# Designing a nanobody against migration and invasion enhancer 1

The target is migration and invasion enhancer 1 from Pancrustacea, and the chain modelled here may be only one domain of it. The binder is a nanobody of 121 residues. Both chains are numbered sequentially from their first residue.

Target sequence: MTKVDVEYCGVCNYKRKCQELAQTVKSLCPDIDVHCHQGRRGSFEVTINDTLVHSKLQSMAFPDFQDVAQTVKDVDDGKKSPTSVSQQPITDCNLM

Starting nanobody sequence: QVQLVESGGGSVQAGGSLRLSCAASGVTSSILFMGWFRQAPGKQREFVAAILVSDGRPYYADSVKGRFTITRDNAKNTMYLQMDSLKPEDTAVYYCNAEDDDDDDYYENYWGQGTQVTVSS

Structure prediction before any mutation:
């Protein structure tokens, strides 16, 4: 069973981002739950089968949620091992 | 509203040093990170260094670890980036940044105008 875990900053409103990631993963992989856990300040650290595929503390960016979901699907289908995912672009656009 | 103003950019030969400054106003307790990003022509903006505001812990991109040092003078509301052992690949516009965590969007980021750093071989 493919395991997806996220360590997130609980005091930083990152819980909503983890819930959004979980919904994105479920849309492609209905039987896969994302386990969101409070952890270090500033964190948003995604692991698939205990392999770190994204770190906000290292990149200062959130992961591309669709790429996470596709990576989870490919791993669950046995097509590949967990690998680093794309990050969201760092732009000067306002986020709404 | 956070306002950020960079200074200290310029031209230097490879192996040289520069120090960037970022004067900040309007910083509140909701600001999570303050730091620096850079963008070279034709490339995406990339992370350089940041301080976690709550405890002062620094974080660095792998490409600058050991060469760049980020510090913050809380009394002056000024953040500094000391850049040593500069390489031509460090040439970019450097932007001061603050990440706000008081909203539920992906980023709530404030940016300065940018300061050019040019490193010649």
């Amino acid at each position: 069973m493919t395991k997806v875990d996220v360590e997130y900053c609980g005091v930083c409103n990152y819980k909503r981002k983890c819930q959004e990631l979980a919904q994105t993963v479920k849309s492609l992989c209905p039987d896969i739950d994302v386990h969101c856990h409070q952890g270090r300040r500033g964190s948003f650290e995604v692991t698939i089968n205990d392999t770190l595929v994204h770190s906000k503390l290292q990149s200062m960016a959130f992961p591309d949620f669709q790429d996470v979901a596709q990576t989870v699907k490919d791993v669950d289908d046995g097509k590949k091992s967990p690998t680093s995912v794309s990050q969201q672009p760092i732009t000067d656009c306002n986020l709404m | 509203q956070v306002q950020l103003v960079e200074s200290g950019g310029g031209s230097v030969q490879a192996g040289g040093s520069l120090r960037l400054s970022c004067a900040a106003s309007g910083v509140t307790s909701s600001i999570l990170f303050m730091g620096w990003f850079r963008q070279a022509p034709g490339k995406q903006r990339e992370f350089v260094a940041a301080i976690l505001v709550s405890d002062g812990r620094p974080y660095y991109a792998d490409s600058v670890k050991g060469r760049f040092t980020i510090t913050r003078d809380n009394a002056k509301n000024t953040m500094y980036l000391q850049m040593d052992s500069l390489k031509p690949e460090d040439t970019a516009v450097y932007y001061c940044n603050a990440e706000d965590d008081d909203d539920d969007d992906y980023y709530e980021n404030y940016w300065g105008q940018g300061t050019q750093v040019t490193v010649s071989s």

The site mixes two kinds of surface. Target residues C12, L57, M60, F62 and I90 offer nonpolar contacts, while R16, K17, R40, R41 and K56 make the surroundings strongly basic. In the starting design, binder F33 and A50 touch target M60, L52 and S54 sit against R41, and E99 pairs with K56 while hydrogen bonding to Y14.

Structures and verdicts alike are computed by a prediction model; no assay has measured any of them. Each candidate carries its substitutions on the working design, meaning the best so far, and replaces it only if predicted to bind better.

## 1. F33→M, A50→L, L52→V

The predicted effect of F33→M, A50→L and L52→V on binding, judged against the starting design, is a large improvement. M33, in CDR1, keeps its contacts with target G42 and M60 and adds K56. In CDR2, L50 reaches L57 as well as M60, and V52 still touches R41. The likely reason is that the larger nonpolar side chain at 50 covers more of the nonpolar surface, though the whole pose shifts and the three changes cannot be separated. All three are carried forward.

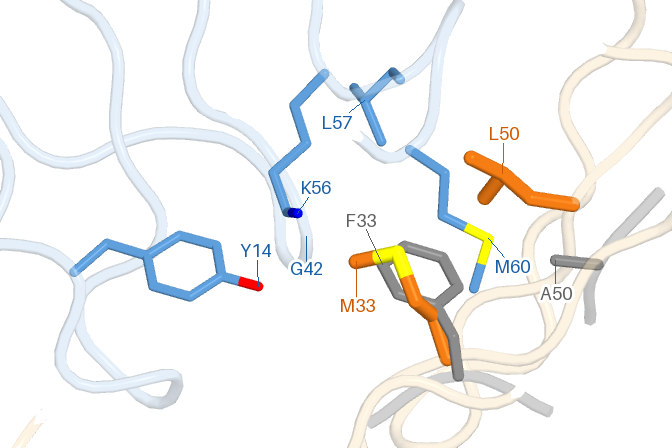
Close-up of F33→M and A50→L with target residues Y14, G42, K56, L57 and M60; the old side chains are gray, the new ones orange and the target blue. In every panel, a dashed line is a polar contact in that particular model; some don't hold up in repeat predictions, and the text doesn't count them.

## 2. E99→H, Y107→W

For the E99→H, Y107→W variant, predicted affinity for the target falls far below that of the working design. Both residues are in CDR3. E99 hydrogen bonds to target Y14 and forms a salt bridge with K56; the side chain of Y107 hydrogen bonds to the backbone of C12 and N13 and lies against Y14, K17 and F62. With both replaced, the model finds no placement it trusts. Histidine cannot supply the negative charge that K56 meets in E99, which probably contributes. The working design stays.

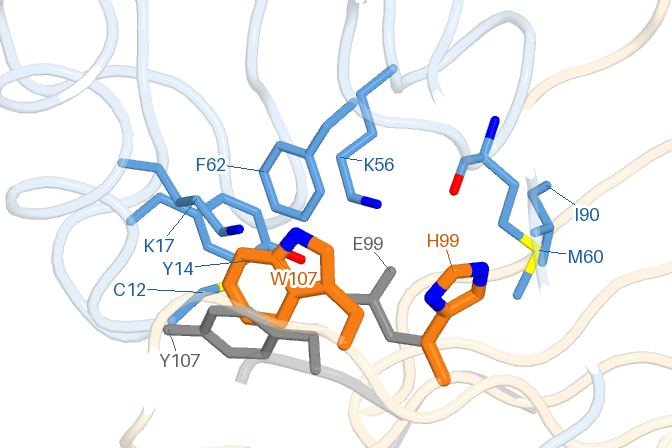
Close-up of E99→H and Y107→W, laid onto the earlier design's pose, with target residues including Y14, K17, K56 and F62.

## 3. Y59→G, E99→A, Y107→K

Y59→G, E99→A and Y107→K together leave the binder's predicted hold on the target much looser than in the working design. Y59, in CDR2, rests on target L57, while E99 and Y107 make the polar and aromatic contacts just described. No reliable pose survives the triple change. Glycine and alanine remove side chain contacts, and lysine brings a positive charge towards K17, so the loss is unsurprising, but it cannot be assigned to one position. None of the three is kept.

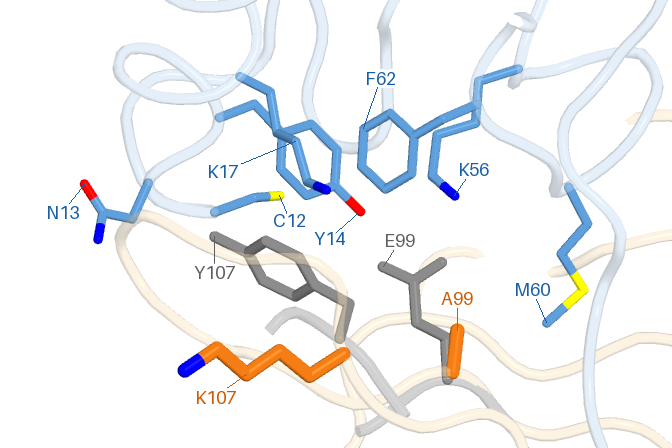
Close-up of E99→A and Y107→K, laid onto the earlier design's pose, with target residues including C12, N13, Y14, K17 and K56.

## 4. V52→D, Y59→Q, D105→N

According to the prediction, the V52→D, Y59→Q, D105→N variant binds the target far worse than the working design. Beforehand, V52 touches target R41, Y59 rests on L57, and D105, in CDR3, forms a salt bridge with R16. The variant has no dependable pose. Glutamine is a poorer match than tyrosine for nonpolar L57, and asparagine lacks the charge for a salt bridge; either could matter. The working design is unchanged.

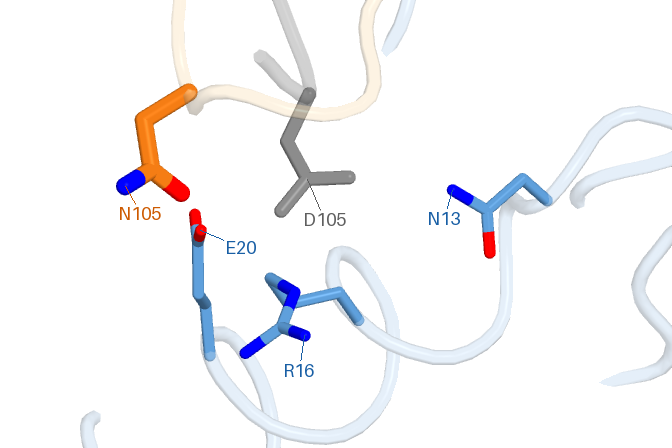
Close-up of D105→N, laid onto the earlier design's pose, with target residues N13, R16 and E20.

## 5. L50→Y, Y107→V, Y110→W

Under L50→Y, Y107→V and Y110→W, predicted affinity for the target goes down sharply. L50 sits on target L57 and M60, Y107 on the C12 to K17 stretch and F62, and Y110, late in CDR3, on C93 and N94. The model cannot settle the new complex. Valine has neither the ring nor the hydroxyl of Y107, a plausible part of the cause. The candidate is set aside.

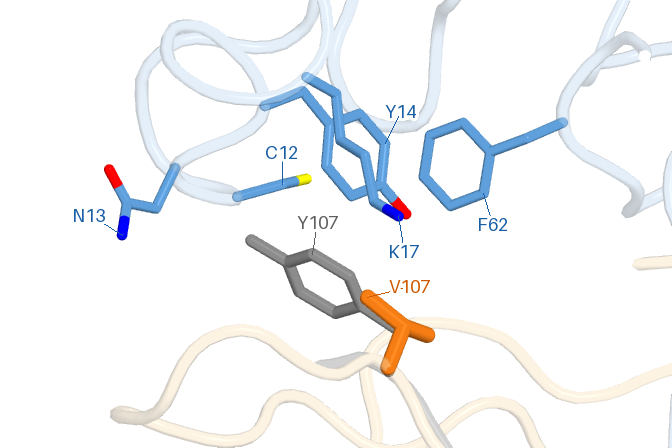
Close-up of Y107→V, laid onto the earlier design's pose, with target residues C12, N13, Y14, K17 and F62.

## 6. M33→F, L50→A, E108→Y

The predicted effect of M33→F, L50→A and E108→Y on binding, judged against the working design, is a large reduction. The first two restore the starting residues where M33 meets target G42, K56 and M60 and L50 meets L57 and M60. E108, in CDR3, touches C93. No trustworthy pose results. Alanine offers much less nonpolar surface than leucine, which may be part of the problem. None of the changes is adopted.

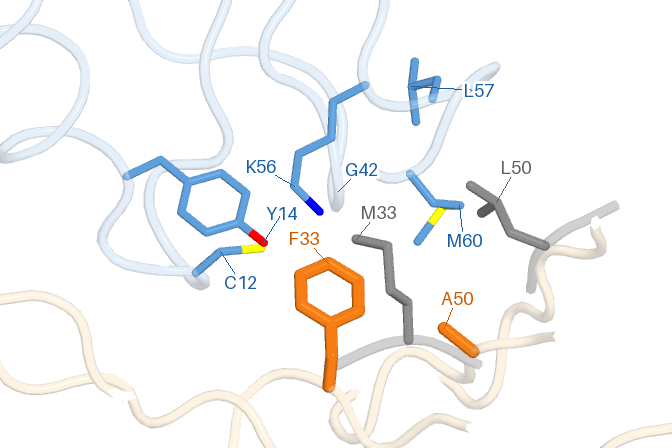
Close-up of M33→F and L50→A with target residues including G42, K56, L57 and M60.

## 7. M33→W, D105→Y, Y107→W

For the M33→W, D105→Y, Y107→W variant, predicted affinity drops far below that of the working design. The contacts at stake are M33 with target G42, K56 and M60, D105 with R16, and Y107 with the C12 to K17 stretch and F62. The model returns no firm arrangement. Tyrosine cannot replace the charge D105 offers R16, but three changes at once hide their separate effects. The working design remains in place.

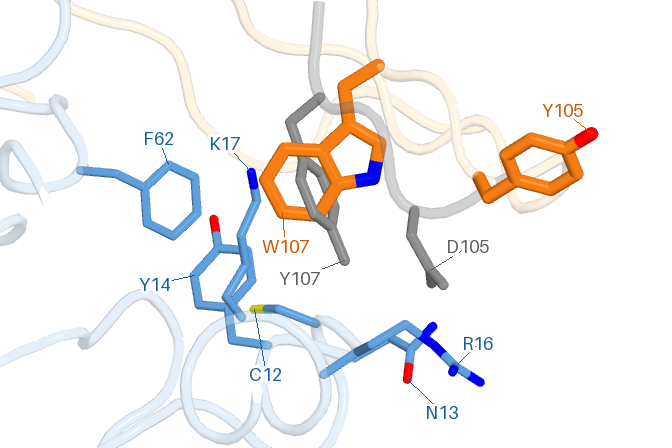
Close-up of D105→Y and Y107→W, laid onto the earlier design's pose, with target residues including N13, Y14, R16 and F62.

## 8. L50→A, V52→L, D105→G

L50→A, V52→L and D105→G leave the binder's predicted hold on the target much looser than in the working design. This time the pose is readable. A50 keeps target M60 but loses L57, L52 still touches R41, and G105 gives up the salt bridge with R16 for a faint contact with N13. Elsewhere, M33 leaves G42 and K56 for L57. Lost nonpolar surface at 50 and lost charge at 105 fit the result. Nothing is carried forward.

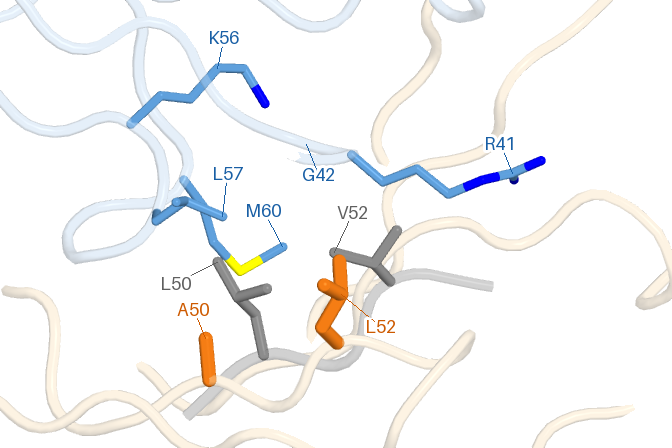
Close-up of L50→A and V52→L with target residues R41, G42, K56, L57 and M60.

## 9. R57→T, E108→Y

According to the prediction, the R57→T, E108→Y variant binds the target better than the working design. R57, in CDR2, has no lasting contact with the target, and neither does T57. E108 touches target C93, and Y108 does the same. The listed contacts therefore barely explain the gain; one possibility is that losing a positive charge helps beside such a basic surface. Both substitutions join the working design.

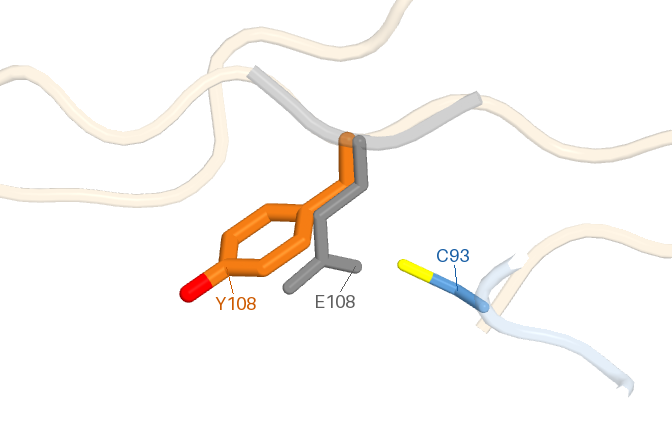
Close-up of E108→Y with target residue C93.

## 10. S54→W, Y59→M, D105→Y

Under S54→W, Y59→M and D105→Y, predicted affinity for the target goes down by a wide margin. S54, in CDR2, hydrogen bonds to target R41, Y59 rests on L57, and D105 pairs with R16. The altered binder has no convincing pose. Neither tryptophan nor tyrosine matches the polar or charged partner it replaces beside these arginines, a likely but unseparated cause. The working design carries on as before.

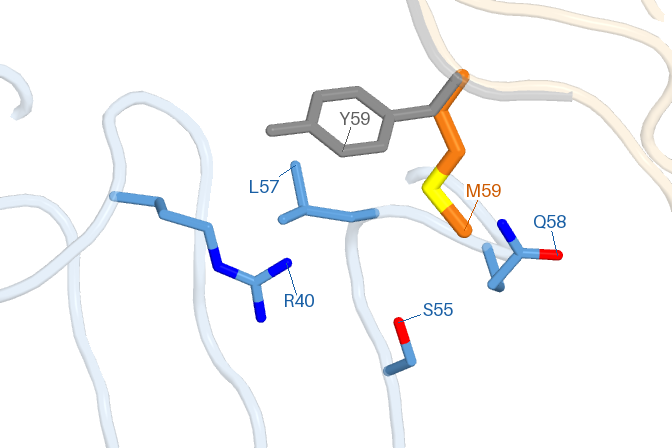
Close-up of Y59→M, laid onto the earlier design's pose, with target residues R40, S55, L57 and Q58.

## 11. D101→T, D104→R, D105→N

The predicted effect of D101→T, D104→R and D105→N on binding, judged against the working design, is an improvement. D101 only grazes target C12 and N13, and T101 has no steady contact. Residue 104 gains a hydrogen bond to R16 through its backbone, not its arginine side chain. N105 gives up the salt bridge with R16 but hydrogen bonds to N13, and V2 gains a backbone hydrogen bond to N94. The new polar contacts may outweigh the lost charge pair, though the changes arrive together. All three are carried forward.

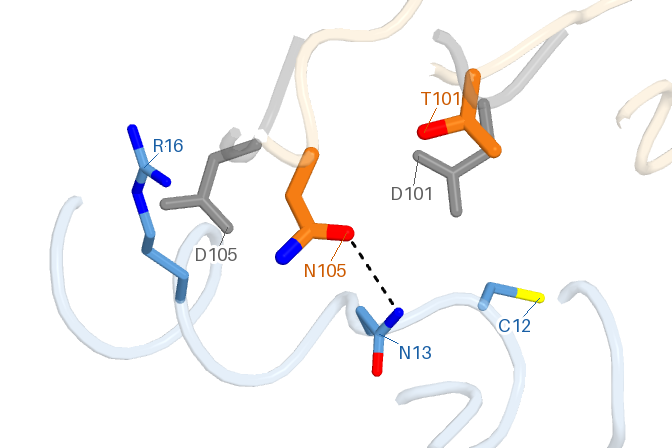
Close-up of D101→T and D105→N with target residues C12, N13 and R16.

## 12. Y106→V, Y110→R

For the Y106→V, Y110→R variant, predicted affinity falls below that of the working design. Y106 barely meets target R16, and V106 does not meet the target steadily. Y110 rests on C93 and N94, whereas R110 holds neither. The hydrogen bonds from V2 to N94, S54 to R41 and N109 to C93 also go. Arginine is a poor stand-in for an aromatic ring that packs, which probably accounts for some of the loss. Neither change is kept.

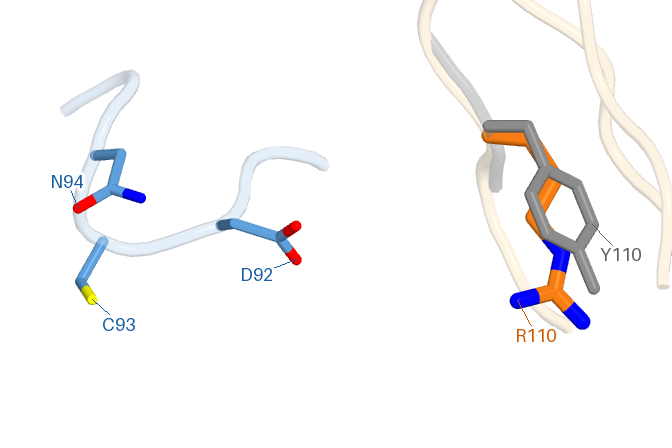
Close-up of Y110→R with target residues D92, C93 and N94.

## 13. L50→E, V52→N

L50→E and V52→N leave the binder's predicted hold on the target far looser than in the working design. L50 covers target L57 and M60, and V52 touches R41. With both changed, the model commits to no pose. A charged glutamate suits the nonpolar pair L57 and M60 badly, the simplest inference here, although V52→N may contribute. The working design stands.

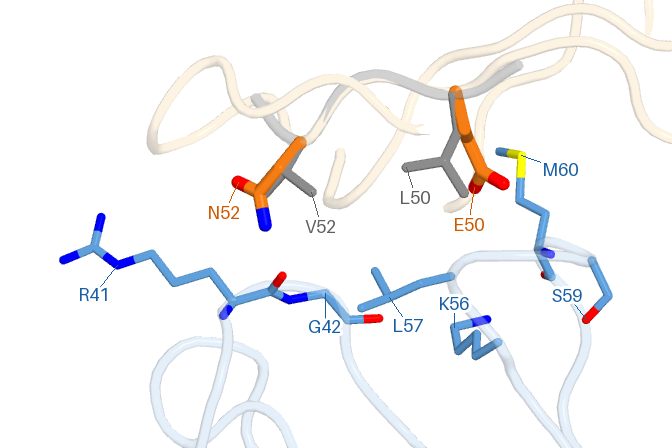
Close-up of L50→E and V52→N, laid onto the earlier design's pose, with target residues including R41, K56, L57 and M60.

## 14. M33→F, L50→A, N105→D

According to the prediction, the M33→F, L50→A, N105→D variant binds the target far worse than the working design. All three restore starting residues. They put at risk the contacts of M33 with target G42, K56 and M60, of L50 with L57 and M60, and of N105 with N13. No dependable pose emerges. The smaller alanine again seems a likely contributor, but no single change can be blamed. The candidate is dropped.

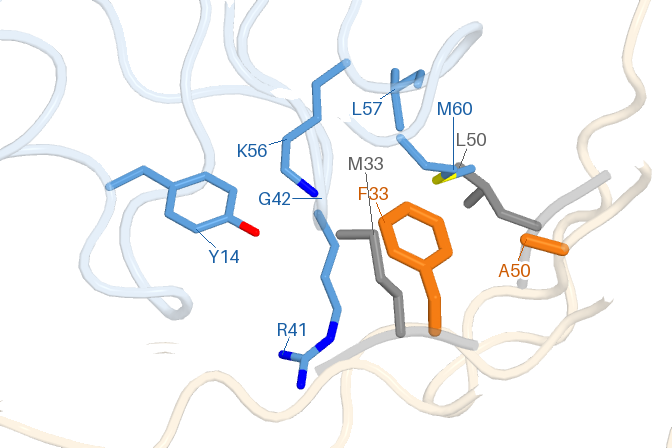
Close-up of M33→F and L50→A with target residues including R41, G42, K56, L57 and M60.

## 15. R104→T, Y106→F, N109→D

Under R104→T, Y106→F and N109→D, predicted affinity for the target goes down steeply. T104 loses the backbone hydrogen bond to target R16, and F106 loses a faint contact with the same residue. D109 keeps both its packing on I90 and its backbone pairing with C93. V2 also lets go of N94, as does Y110. These losses look modest beside so large a fall, so the contacts explain it only in part. The working design is retained.

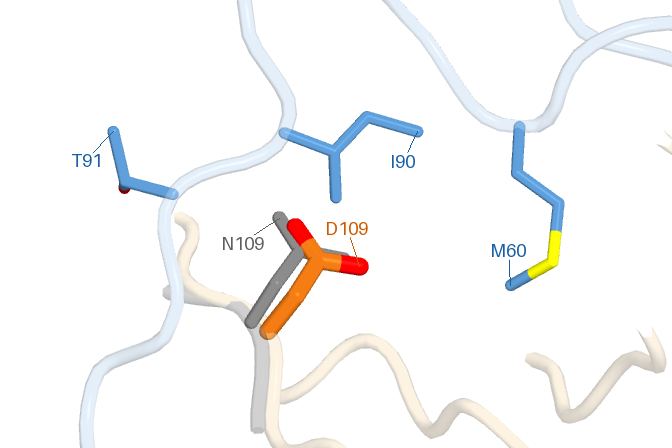
Close-up of N109→D with target residues M60, I90 and T91.

## 16. L32→W, M34→V, N97→L

The predicted effect of L32→W, M34→V and N97→L on binding, judged against the working design, is a reduction. In CDR1, W32 keeps target C12 but exchanges Y14 for V11, and V34 grazes M60 just as M34 does. In CDR3, L97 keeps M60 and adds I90. Against these gains, V2 loses N94, D55 loses R41, and N105 switches its hydrogen bond from N13 to R16. The balance is mixed, and the contacts do not single out a cause. None of the changes is adopted.

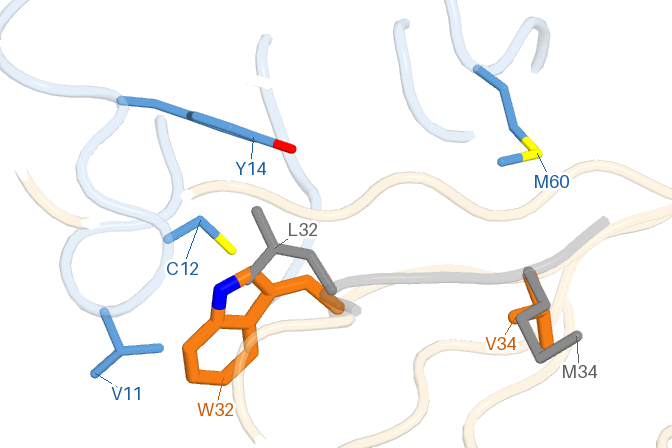
Close-up of L32→W and M34→V with target residues V11, C12, Y14 and M60.

## 17. L32→I, N97→K, N105→Y

For the L32→I, N97→K, N105→Y variant, predicted affinity falls far below that of the working design. I32 keeps target C12 and Y14, and K97 even adds a hydrogen bond to the backbone of M60. Y105, however, trades the hydrogen bond to N13 for packing on R16. N109 loses both I90 and C93, and V2 loses N94. The lost polar contacts probably outweigh the new ones, including a salt bridge from D55 to R41. The working design is untouched.

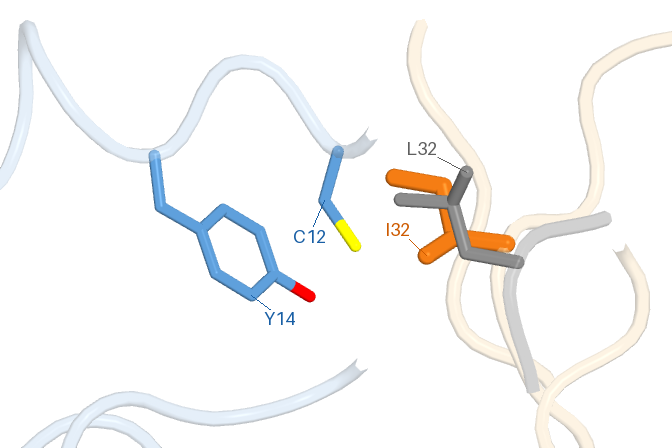
Close-up of L32→I with target residues C12 and Y14.

## 18. V52→Y, S54→K

V52→Y and S54→K leave the binder's predicted hold on the target much looser than in the working design. V52 touches target R41, and S54 hydrogen bonds to it. After the changes, the model offers no pose worth trusting. Lysine brings a positive charge towards R41, so repulsion is a reasonable inference, with V52→Y a possible partner in the loss. Neither substitution is carried forward.

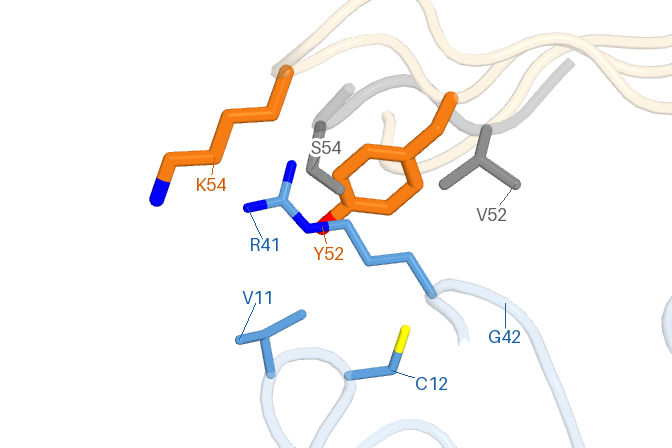
Close-up of V52→Y and S54→K with target residues V11, C12, R41 and G42.

## The best design

The best design overall is the one set by candidate 11, predicted to bind far better than the start. It carries F33→M, A50→L, L52→V, R57→T, D101→T, D104→R, D105→N and E108→Y.

Best nanobody sequence: QVQLVESGGGSVQAGGSLRLSCAASGVTSSILMMGWFRQAPGKQREFVALIVVSDGTPYYADSVKGRFTITRDNAKNTMYLQMDSLKPEDTAVYYCNAEDTDDRNYYYNYWGQGTQVTVSS

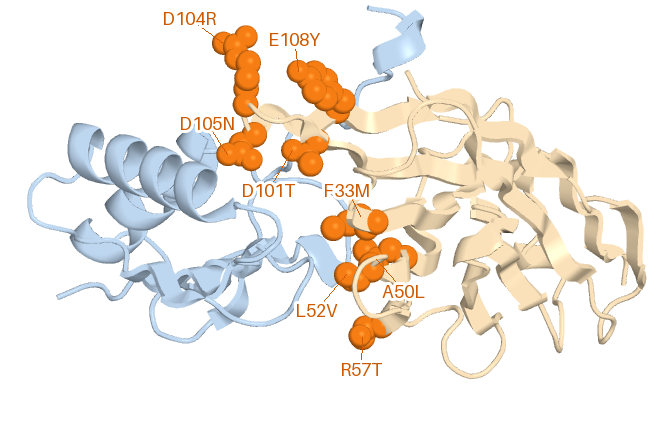
The whole complex, target pale blue and binder pale orange, with the side chains that differ from the start shown as orange spheres.

## What this target wants from a binder

The predictions favor a nonpolar centre ringed by polar and acidic contacts. At the centre, L50 covers target L57 and M60, with M33 beside it. Alanine, tyrosine and glutamate at 50, and phenylalanine and tryptophan at 33, appear only in candidates that fall far behind. Y59 adds to the cover on L57, and no replacement tried there does well.

In CDR3, the predictions favor keeping E99, whose charge suits K56, and Y107, which joins an aromatic ring to a hydroxyl near C12, N13 and Y14. Every candidate that changes either fares much worse, but always with other changes alongside. Asparagine at 105 belongs to the best design, yet also to a failed combination, so it helps only in the right company. Y110 is best left aromatic, though tryptophan there also sits in a losing set.

Near R41, a small V52 and a polar S54 are favored. Added positive charge is a risk by this basic surface, although R104 is tolerated where its backbone makes the contact. Almost every substitution here was tested in company, so these are preferences to test one at a time, not settled rules.